A binder for this site on the DUF5629 domain-containing protein from Pseudomonas faced a mixed chemical problem. The surface was mostly strands and loops, with acidic side chains scattered among aromatic and aliphatic ones, so covering the greasy patches risked cutting polar groups off from water. All structures and binding effects described here came from computational prediction, and none from measurement.

Target sequence: MSRTLIDALEQADMLEVEGLHAFEFDLYEVEADDDIELEVRALEGKQQLCWAFNHAELLAARYDEEQDLWVVTQDGKEYWVRCYDAYGAEGDDA

Starting nanobody (VHH): EVQLVESGGGLVQPGGSLRLSCAASGFTIKNYFMSWVRQAPGKGLEWIGEILASRGTNYNPSLKSLVTISRDNSKNTLYLQMNSLRAEDTATYYCTAKYRVVVVGGLDFDYWGQGTTVTVSS

Co-folded model of the target and the binder:
């Protein structure tokens, strides 16, 4: 069984969504596939954006090895999510 | 047909409290960012706050000590609790909804209710 985005989120200290650094994210315990599991807040300039992703969307996310990020599909649109575990972890340089 | 119907407005004395309700039909609020916005007579729209699809809230900093937003997904209903009301809180209060991605503090929403009027007067 391959690692899922949910597994990565459980380990993450920080996220990016669409290239924006999340200053806050919440990962909830869920009961149904369509329950919201991840809510993310980020700044784009002076504006704050919030995204919500459900359990099924997170489970179906695919990992892009070339870009080292996850691709979440929501209503036919793709969102790029990058997870970071503790800063200074081995293998985080380019 | 999508509808948002606010209720619970009315006349309240200064220092009083009110709870507004917003009943949603035609969609399931658990998948939307739900917000409250108000408009005082002769003034522009003022964002009060929002609640995320599962939980979590953002409030207008000038109002955060006075208001609480909550929801009941089983009743498909959004609530606004307001405390320590003052005359400047007199306004029409609107319930709004935005699908899954929102600009916090913004006023660009997919659905708007008709509004319910709150008058704070002695």
């Amino acid at each position: 069984m391959s690692r899922t985005l949910i597994d990565a989120l459980e380990q993450a200290d920080m996220l990016e969504v669409e290239g924006l650094h999340a200053f806050e994210f919440d990962l909830y315990e869920v009961e149904a596939d369509d329950d919201i599991e991840l809510e993310v807040r980020a700044l784009e300039g002076k504006q704050q954006l919030c995204w919500a992703f459900n359990h099924a969307e997170l489970l179906a996310a695919r990992y892009d090895e070339e870009q080292d990020l996850w691709v979440v599909t929501q209503d036919g649109k793709e969102y790029w999510v990058r997870c970071y575990d503790a800063y200074g972890a081995e293998g985080d340089d380019a | 047909e999508v509808q948002l119907v606010e209720s619970g407005g009315g006349l309240v004395q200064p220092g009083g409290s009110l709870r507004l309700s917003c009943a949603a039909s035609g969609f399931t609020i658990k998948n939307y960012f739900m917000s409250w916005v108000r408009q005082a007579p002769g003034k522009g729209l003022e964002w009060i706050g929002e609640i995320l699809a599962s939980r979590g809230t953002n409030y207008n900093p000038s109002l955060k000590s006075l208001v609480t937003i909550s929801r009941d997904n089983s009743k498909n209903t959004l609530y606004l609790q307001m405390n320590s009301l003052r005359a400047e809180d007199t306004a029409t209060y609107y319930c709004t909804a935005k699908y899954r991605v929102v600009v916090v503090g913004g006023l660009d929403f997919d659905y708007w209710g008709q509004g319910t009027t709150v008058t704070v007067s002695s």

Numbering is sequential along each chain and follows no antibody scheme. Each mutant was built on the best design so far, called the reference, and compared with it.

## Ala53→Ile + Arg55→Lys

Predicted affinity was higher with Ala53→Ile + Arg55→Lys in CDR2. Ile53 kept alanine's contact with target Ile36 and its backbone hydrogen bond to target Glu39, and also reached target Tyr28. Arg55 had rested against that ring, whereas Lys55 had no lasting partner. Binder Asn31 gained contacts with target Ile36. Better hydrophobic coverage may have helped, though neither replacement was tested alone. Both entered the reference.

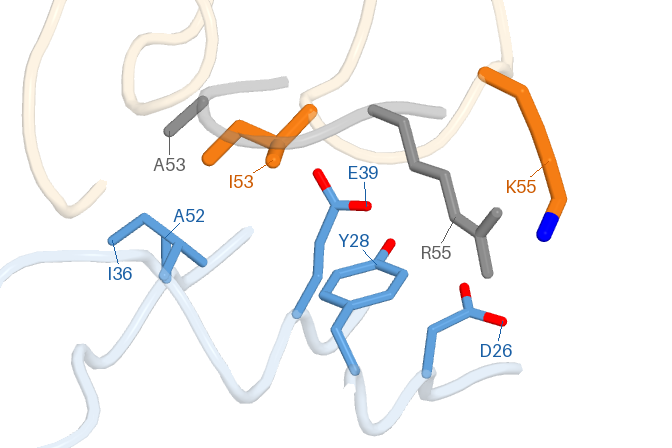
Ala53→Ile + Arg55→Lys near target Tyr28, Ile36 and Glu39, with old side chains gray, new ones orange and target residues blue. Throughout, dashed lines are the polar contacts of just the one model drawn; a bond that most other predictions lack is treated as absent in the text.

## Val102→Leu

Val102→Leu in CDR3 was predicted to strengthen binding and was carried forward. The main-chain hydrogen bond with target Cys50 survived, but valine's packing against that residue disappeared, as did the contact between binder Phe33 and target Trp51. These changes did not explain the gain.

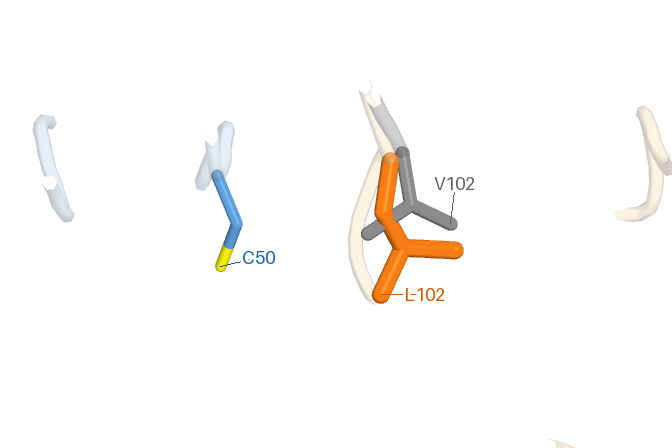
Val102→Leu beside target Cys50.

## Asn31→Leu + Val101→Trp

Asn31→Leu + Val101→Trp was computed to be strongly unfavorable. In CDR1, Asn31 had hydrogen-bonded to target Asp35 and the backbone of target Ile36, while leucine retained only packing against Ile36. In CDR3, Trp101 touched target Trp51 but lost valine's contact with target Tyr79. Either the missing polar bonds or the bulky indole could have been responsible.

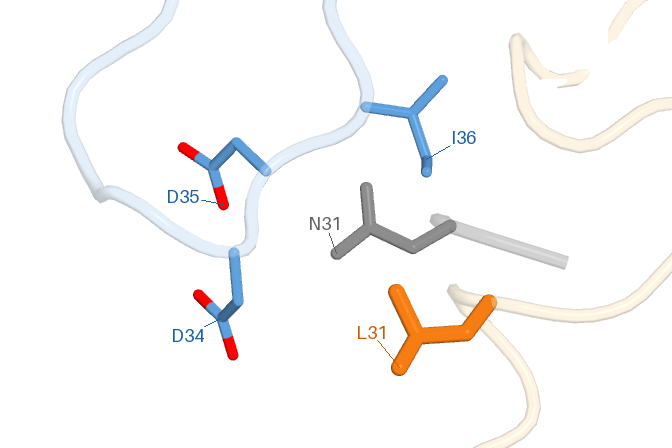
Asn31→Leu with target Asp34, Asp35 and Ile36.

## Asn31→Ser

The predicted effect of Asn31→Ser was negative. Serine still lay against target Ile36 but made neither of the amide's hydrogen bonds and no longer touched target Asp35. Polarity alone seemed insufficient, perhaps because bridging this target loop required asparagine's reach and geometry.

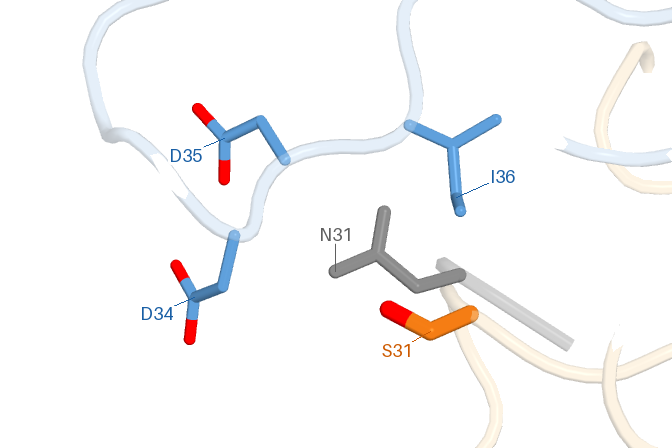
Asn31→Ser with target Asp34, Asp35 and Ile36.

## Arg100→His + Leu102→Tyr

Arg100→His + Leu102→Tyr was predicted to weaken binding. Both CDR3 positions kept their main-chain bonds, but His100 traded arginine's salt bridges with target Glu57 and Asp75 for a hydrogen bond to target Gln74. Binder Tyr99 picked up target Ile36 and Asn54, while CDR2 lost a contact with target Cys50 and a hydrogen bond to target Glu39. The cost could not be assigned to either replacement.

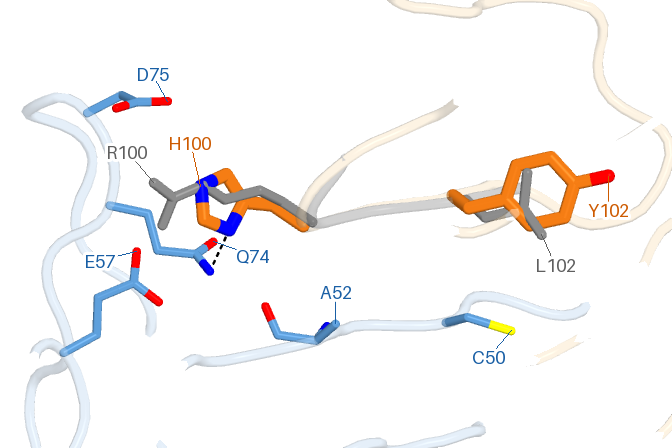
Arg100→His + Leu102→Tyr among target Cys50, Ala52, Glu57, Gln74 and Asp75.

## Arg100→Val

With Arg100→Val, predicted affinity was much lower. Valine held the backbone bond to target Ala52 and nestled against target Phe53, Gln74 and Tyr79. The salt bridges vanished, along with hydrogen bonds from binder Asn31 to target Asp35 and from binder Ser54 to target Glu39. Accommodating a side chain branched so close to the backbone may have disturbed the wider interface.

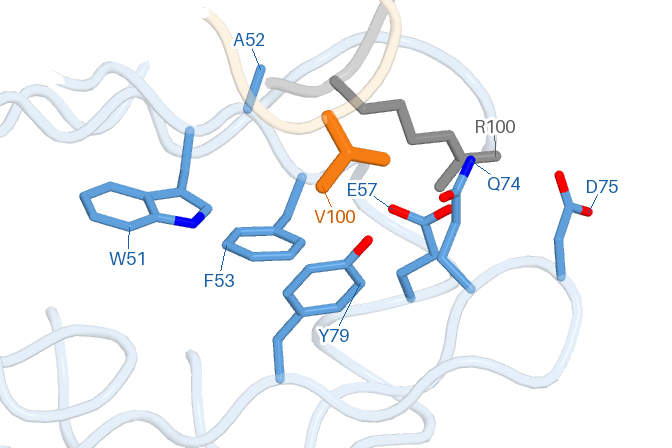
Arg100→Val with target Ala52, Phe53, Glu57, Gln74, Asp75 and Tyr79.

## Val101→Met

Val101→Met left predicted affinity about the same, so valine stayed. Methionine preserved the contact with target Trp51 and gave up the one with target Tyr79, suggesting that a flexible hydrophobic chain against the indole was an adequate substitute.

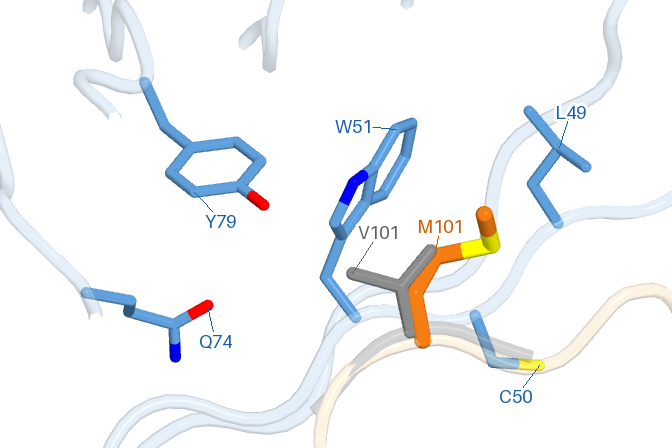
Val101→Met near target Leu49, Trp51 and Tyr79.

## Phe33→Tyr + Ser54→Thr

Phe33→Tyr + Ser54→Thr was predicted to destabilize the complex considerably. Tyr33 in CDR1 added a hydrogen bond to target Glu39. Thr54 still bonded to that glutamate and now touched target Asp26, but lost serine's backbone hydrogen bond to target Tyr28. Binder Ile53 also left that ring, and binder Asn31 let go of target Asp35. Threonine's extra methyl might have displaced CDR2, although this pair alone could not establish that.

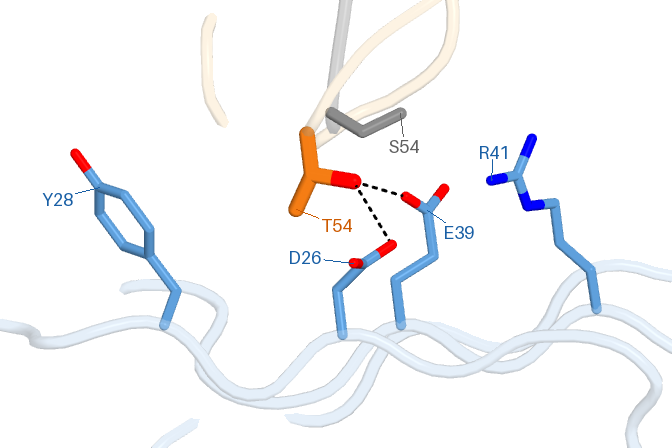
Ser54→Thr with target Asp26, Tyr28, Glu39 and Arg41.

## Ile53→Trp + Ser54→Val

Ile53→Trp + Ser54→Val had a large negative predicted effect. Trp53 kept its backbone bond and its contact with target Tyr28 but stopped packing against target Ile36 and Glu39. Val54 leaned on the same tyrosine and made none of serine's hydrogen bonds. Together, the larger residues apparently fitted this surface poorly.

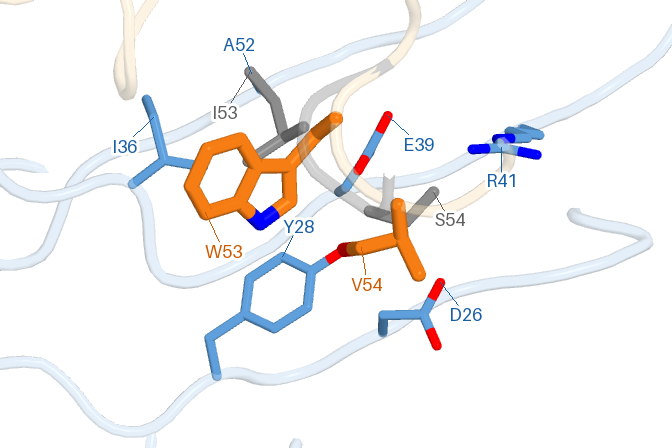
Ile53→Trp + Ser54→Val near target Tyr28, Ile36 and Glu39.

## Ile53→Arg

Ile53→Arg was predicted to weaken binding greatly. Arginine still met target Tyr28 and found hydrogen bonds to the backbone of target Glu29 and Ile36. However, it surrendered the packing against target Ile36 and Glu39 and the backbone bond to the latter, while binder Ser54 lost its bond to target Tyr28. The new polar contacts seemed poor compensation for a compact hydrophobic fit.

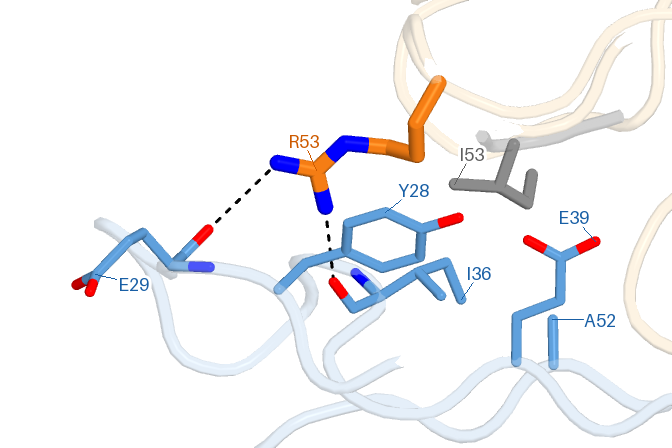
Ile53→Arg with target Tyr28, Glu29, Ile36 and Glu39.

## Ser54→His + Arg100→Thr

Predicted affinity was lower for Ser54→His + Arg100→Thr. His54 reached the backbone of target Ile36 but, of serine's hydrogen bonds, kept only the backbone one to target Glu39. Thr100 bonded to the backbone of target Ala52, without arginine's main-chain pairing or salt bridges. A new salt bridge from binder Lys55 to target Glu24 evidently did not offset the changes, and either replacement could have caused the loss.

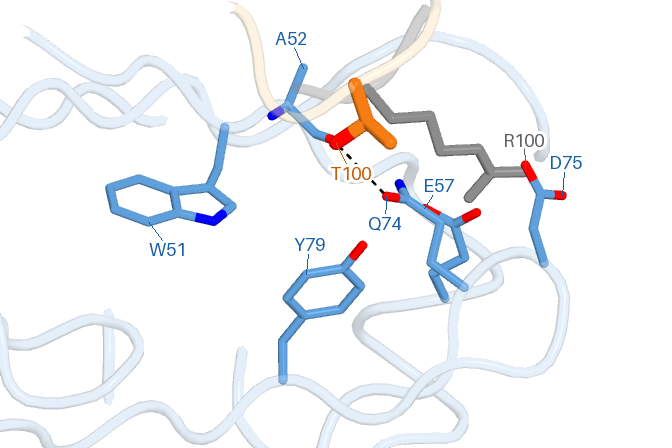
Arg100→Thr with target Ala52, Glu57, Gln74 and Asp75.

## Phe33→Tyr

On its own, Phe33→Tyr was computed to be neutral and was not retained. The ring still covered target Glu39, Cys50 and Ala52, and it gained a hydrogen bond to the glutamate as binder Ser54 lost one. This pointed to Ser54→Thr, alone or in combination with the tyrosine, as the source of the earlier pair's penalty.

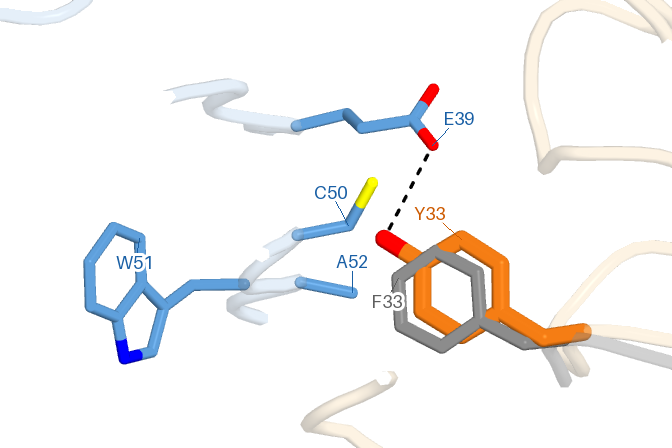
Phe33→Tyr beside target Glu39, Cys50, Trp51 and Ala52.

## Asn58→Gln

Asn58→Gln in CDR2 had essentially no predicted effect. Asparagine only grazed target Gln48, and the longer amide merely brushed target Arg41 and Gln48, as might be expected at the rim of an interface.

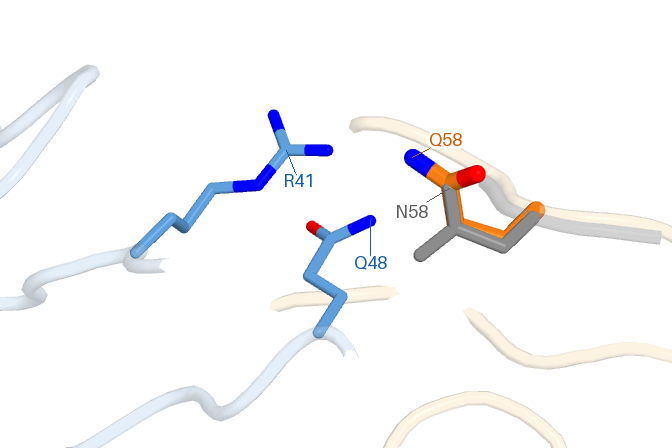
Asn58→Gln near target Arg41 and Gln48.

## Arg100→Gly

Arg100→Gly was predicted to stabilize the complex greatly, and this mutant became the reference. Glycine kept only the main-chain bond to target Ala52, giving up both salt bridges and the contact with target Gln74. Next door, binder Tyr99 gained packing against target Ile36 and hydrogen bonds to target Asn54 and Glu57. Binder Phe33 and Ser54 each lost a contact with target Glu39.

Missing salt bridges were therefore not enough to explain the earlier results at position 100. Glycine may have provided room or backbone freedom that histidine, valine and threonine could not, letting Tyr99 settle in. The histidine mutant had shown some of these tyrosine contacts, but not the bond to target Glu57.

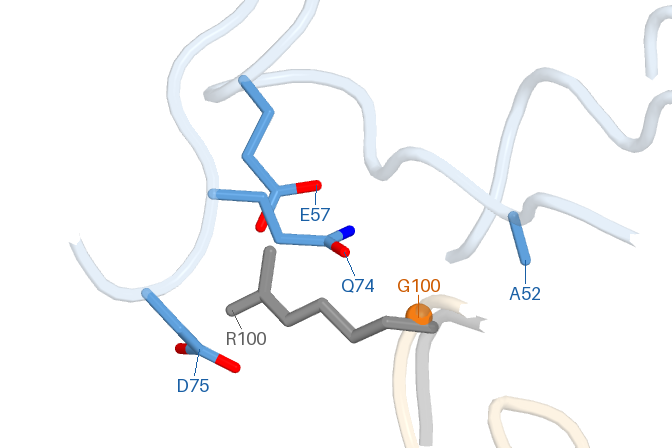
Arg100→Gly with target Ala52, Glu57, Gln74 and Asp75.

## Val103→Thr

Predicted affinity held steady with Val103→Thr, and the reference kept valine. Both residues lay against target Gln47 and Leu49, probably because exchanging a methyl for a hydroxyl preserved the shape.

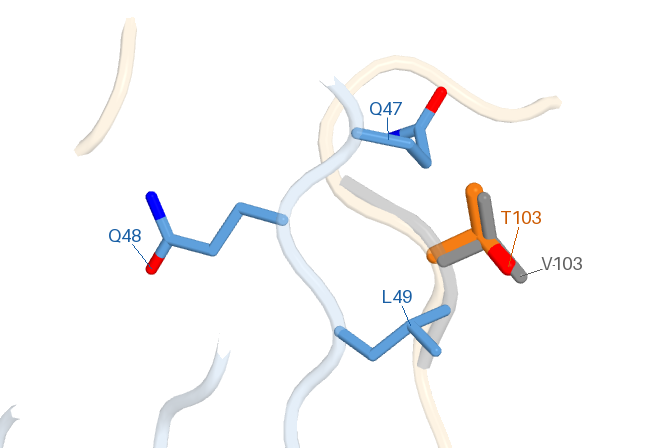
Val103→Thr along target Gln47, Gln48 and Leu49.

## Val103→Asp

Val103→Asp was computed to be roughly neutral. Aspartate stayed against target Leu49 and lost touch with target Gln47. Tolerance of a charge suggested that this side chain remained partly exposed to water.

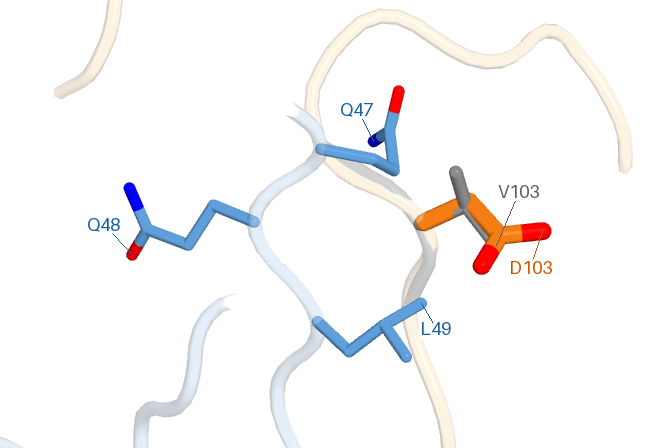
Val103→Asp along target Gln47, Gln48 and Leu49.

## Lys30→Arg

Lys30→Arg in CDR1 was predicted neither to strengthen nor to weaken binding. Lysine's salt bridge with target Asp35 gave way to a hydrogen bond with the backbone of target Ile36, apparently an even exchange.

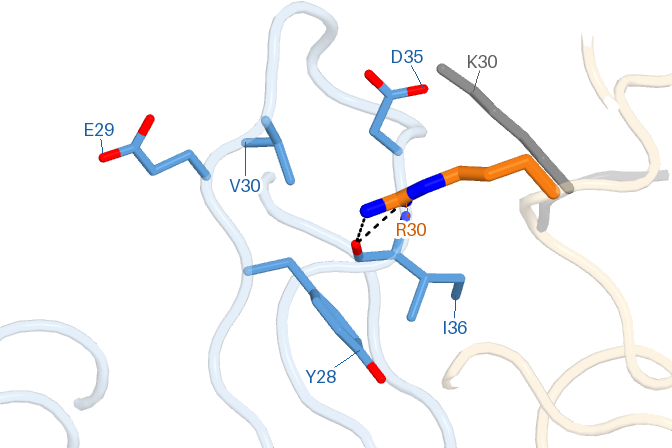
Lys30→Arg near target Asp35 and Ile36.

## Val101→Phe

The predicted effect of Val101→Phe was negligible, and the reference stood. Phenylalanine remained on target Trp51 while swapping target Tyr79 for target Leu49. As with methionine, a different hydrophobic shape seemed acceptable without offering an advantage.

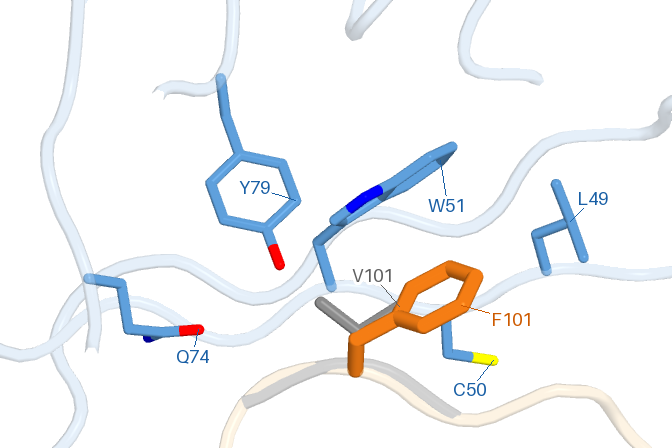
Val101→Phe among target Leu49, Trp51 and Tyr79.

## The resulting design and the target's preferences

The best design carried Ala53→Ile + Arg55→Lys + Arg100→Gly + Val102→Leu. Its predicted affinity was much higher than that of the start, and its interface was modelled with confidence.

Final sequence: EVQLVESGGGLVQPGGSLRLSCAASGFTIKNYFMSWVRQAPGKGLEWIGEILISKGTNYNPSLKSLVTISRDNSKNTLYLQMNSLRAEDTATYYCTAKYGVLVVGGLDFDYWGQGTTVTVSS

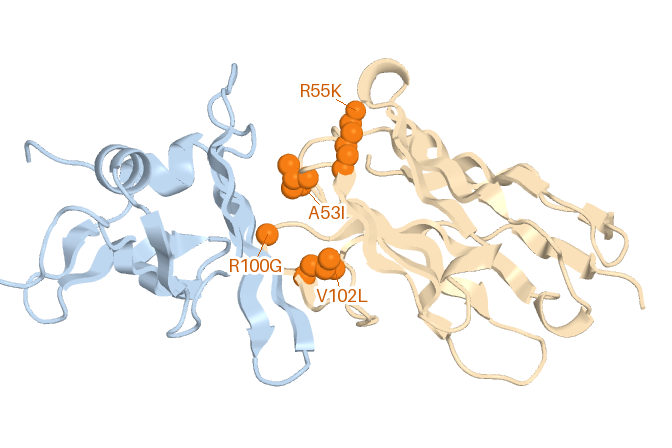
The whole final complex, with the target pale blue, the binder pale orange and side chains that differ from the start as orange spheres.

The predictions favored a CDR3 that paired with a target strand, through main-chain bonds from binder Gly100, Leu102 and Val104 to target Ala52, Cys50 and Gln48, respectively. Glycine did best at 100, beside a Tyr99 that both packed and hydrogen-bonded, and leucine was preferred to valine at 102. Position 101 accepted valine, methionine or phenylalanine against target Trp51, while 103 tolerated polar and even acidic residues.

In the binder's other loops, the predictions favored isoleucine at 53 against target Tyr28 and Ile36, a small serine at 54 with its backbone bonds intact, and asparagine at 31 facing target Asp35. Conservative replacements at 30, 33 and 58 mattered little.

The computed results argued against serine at 31, arginine at 53 and valine at 100, and against keeping Arg100 just for its salt bridges. Larger residues at 54, leucine at 31 and tryptophan at 53 or 101 also looked risky, though they were only tested alongside a second replacement.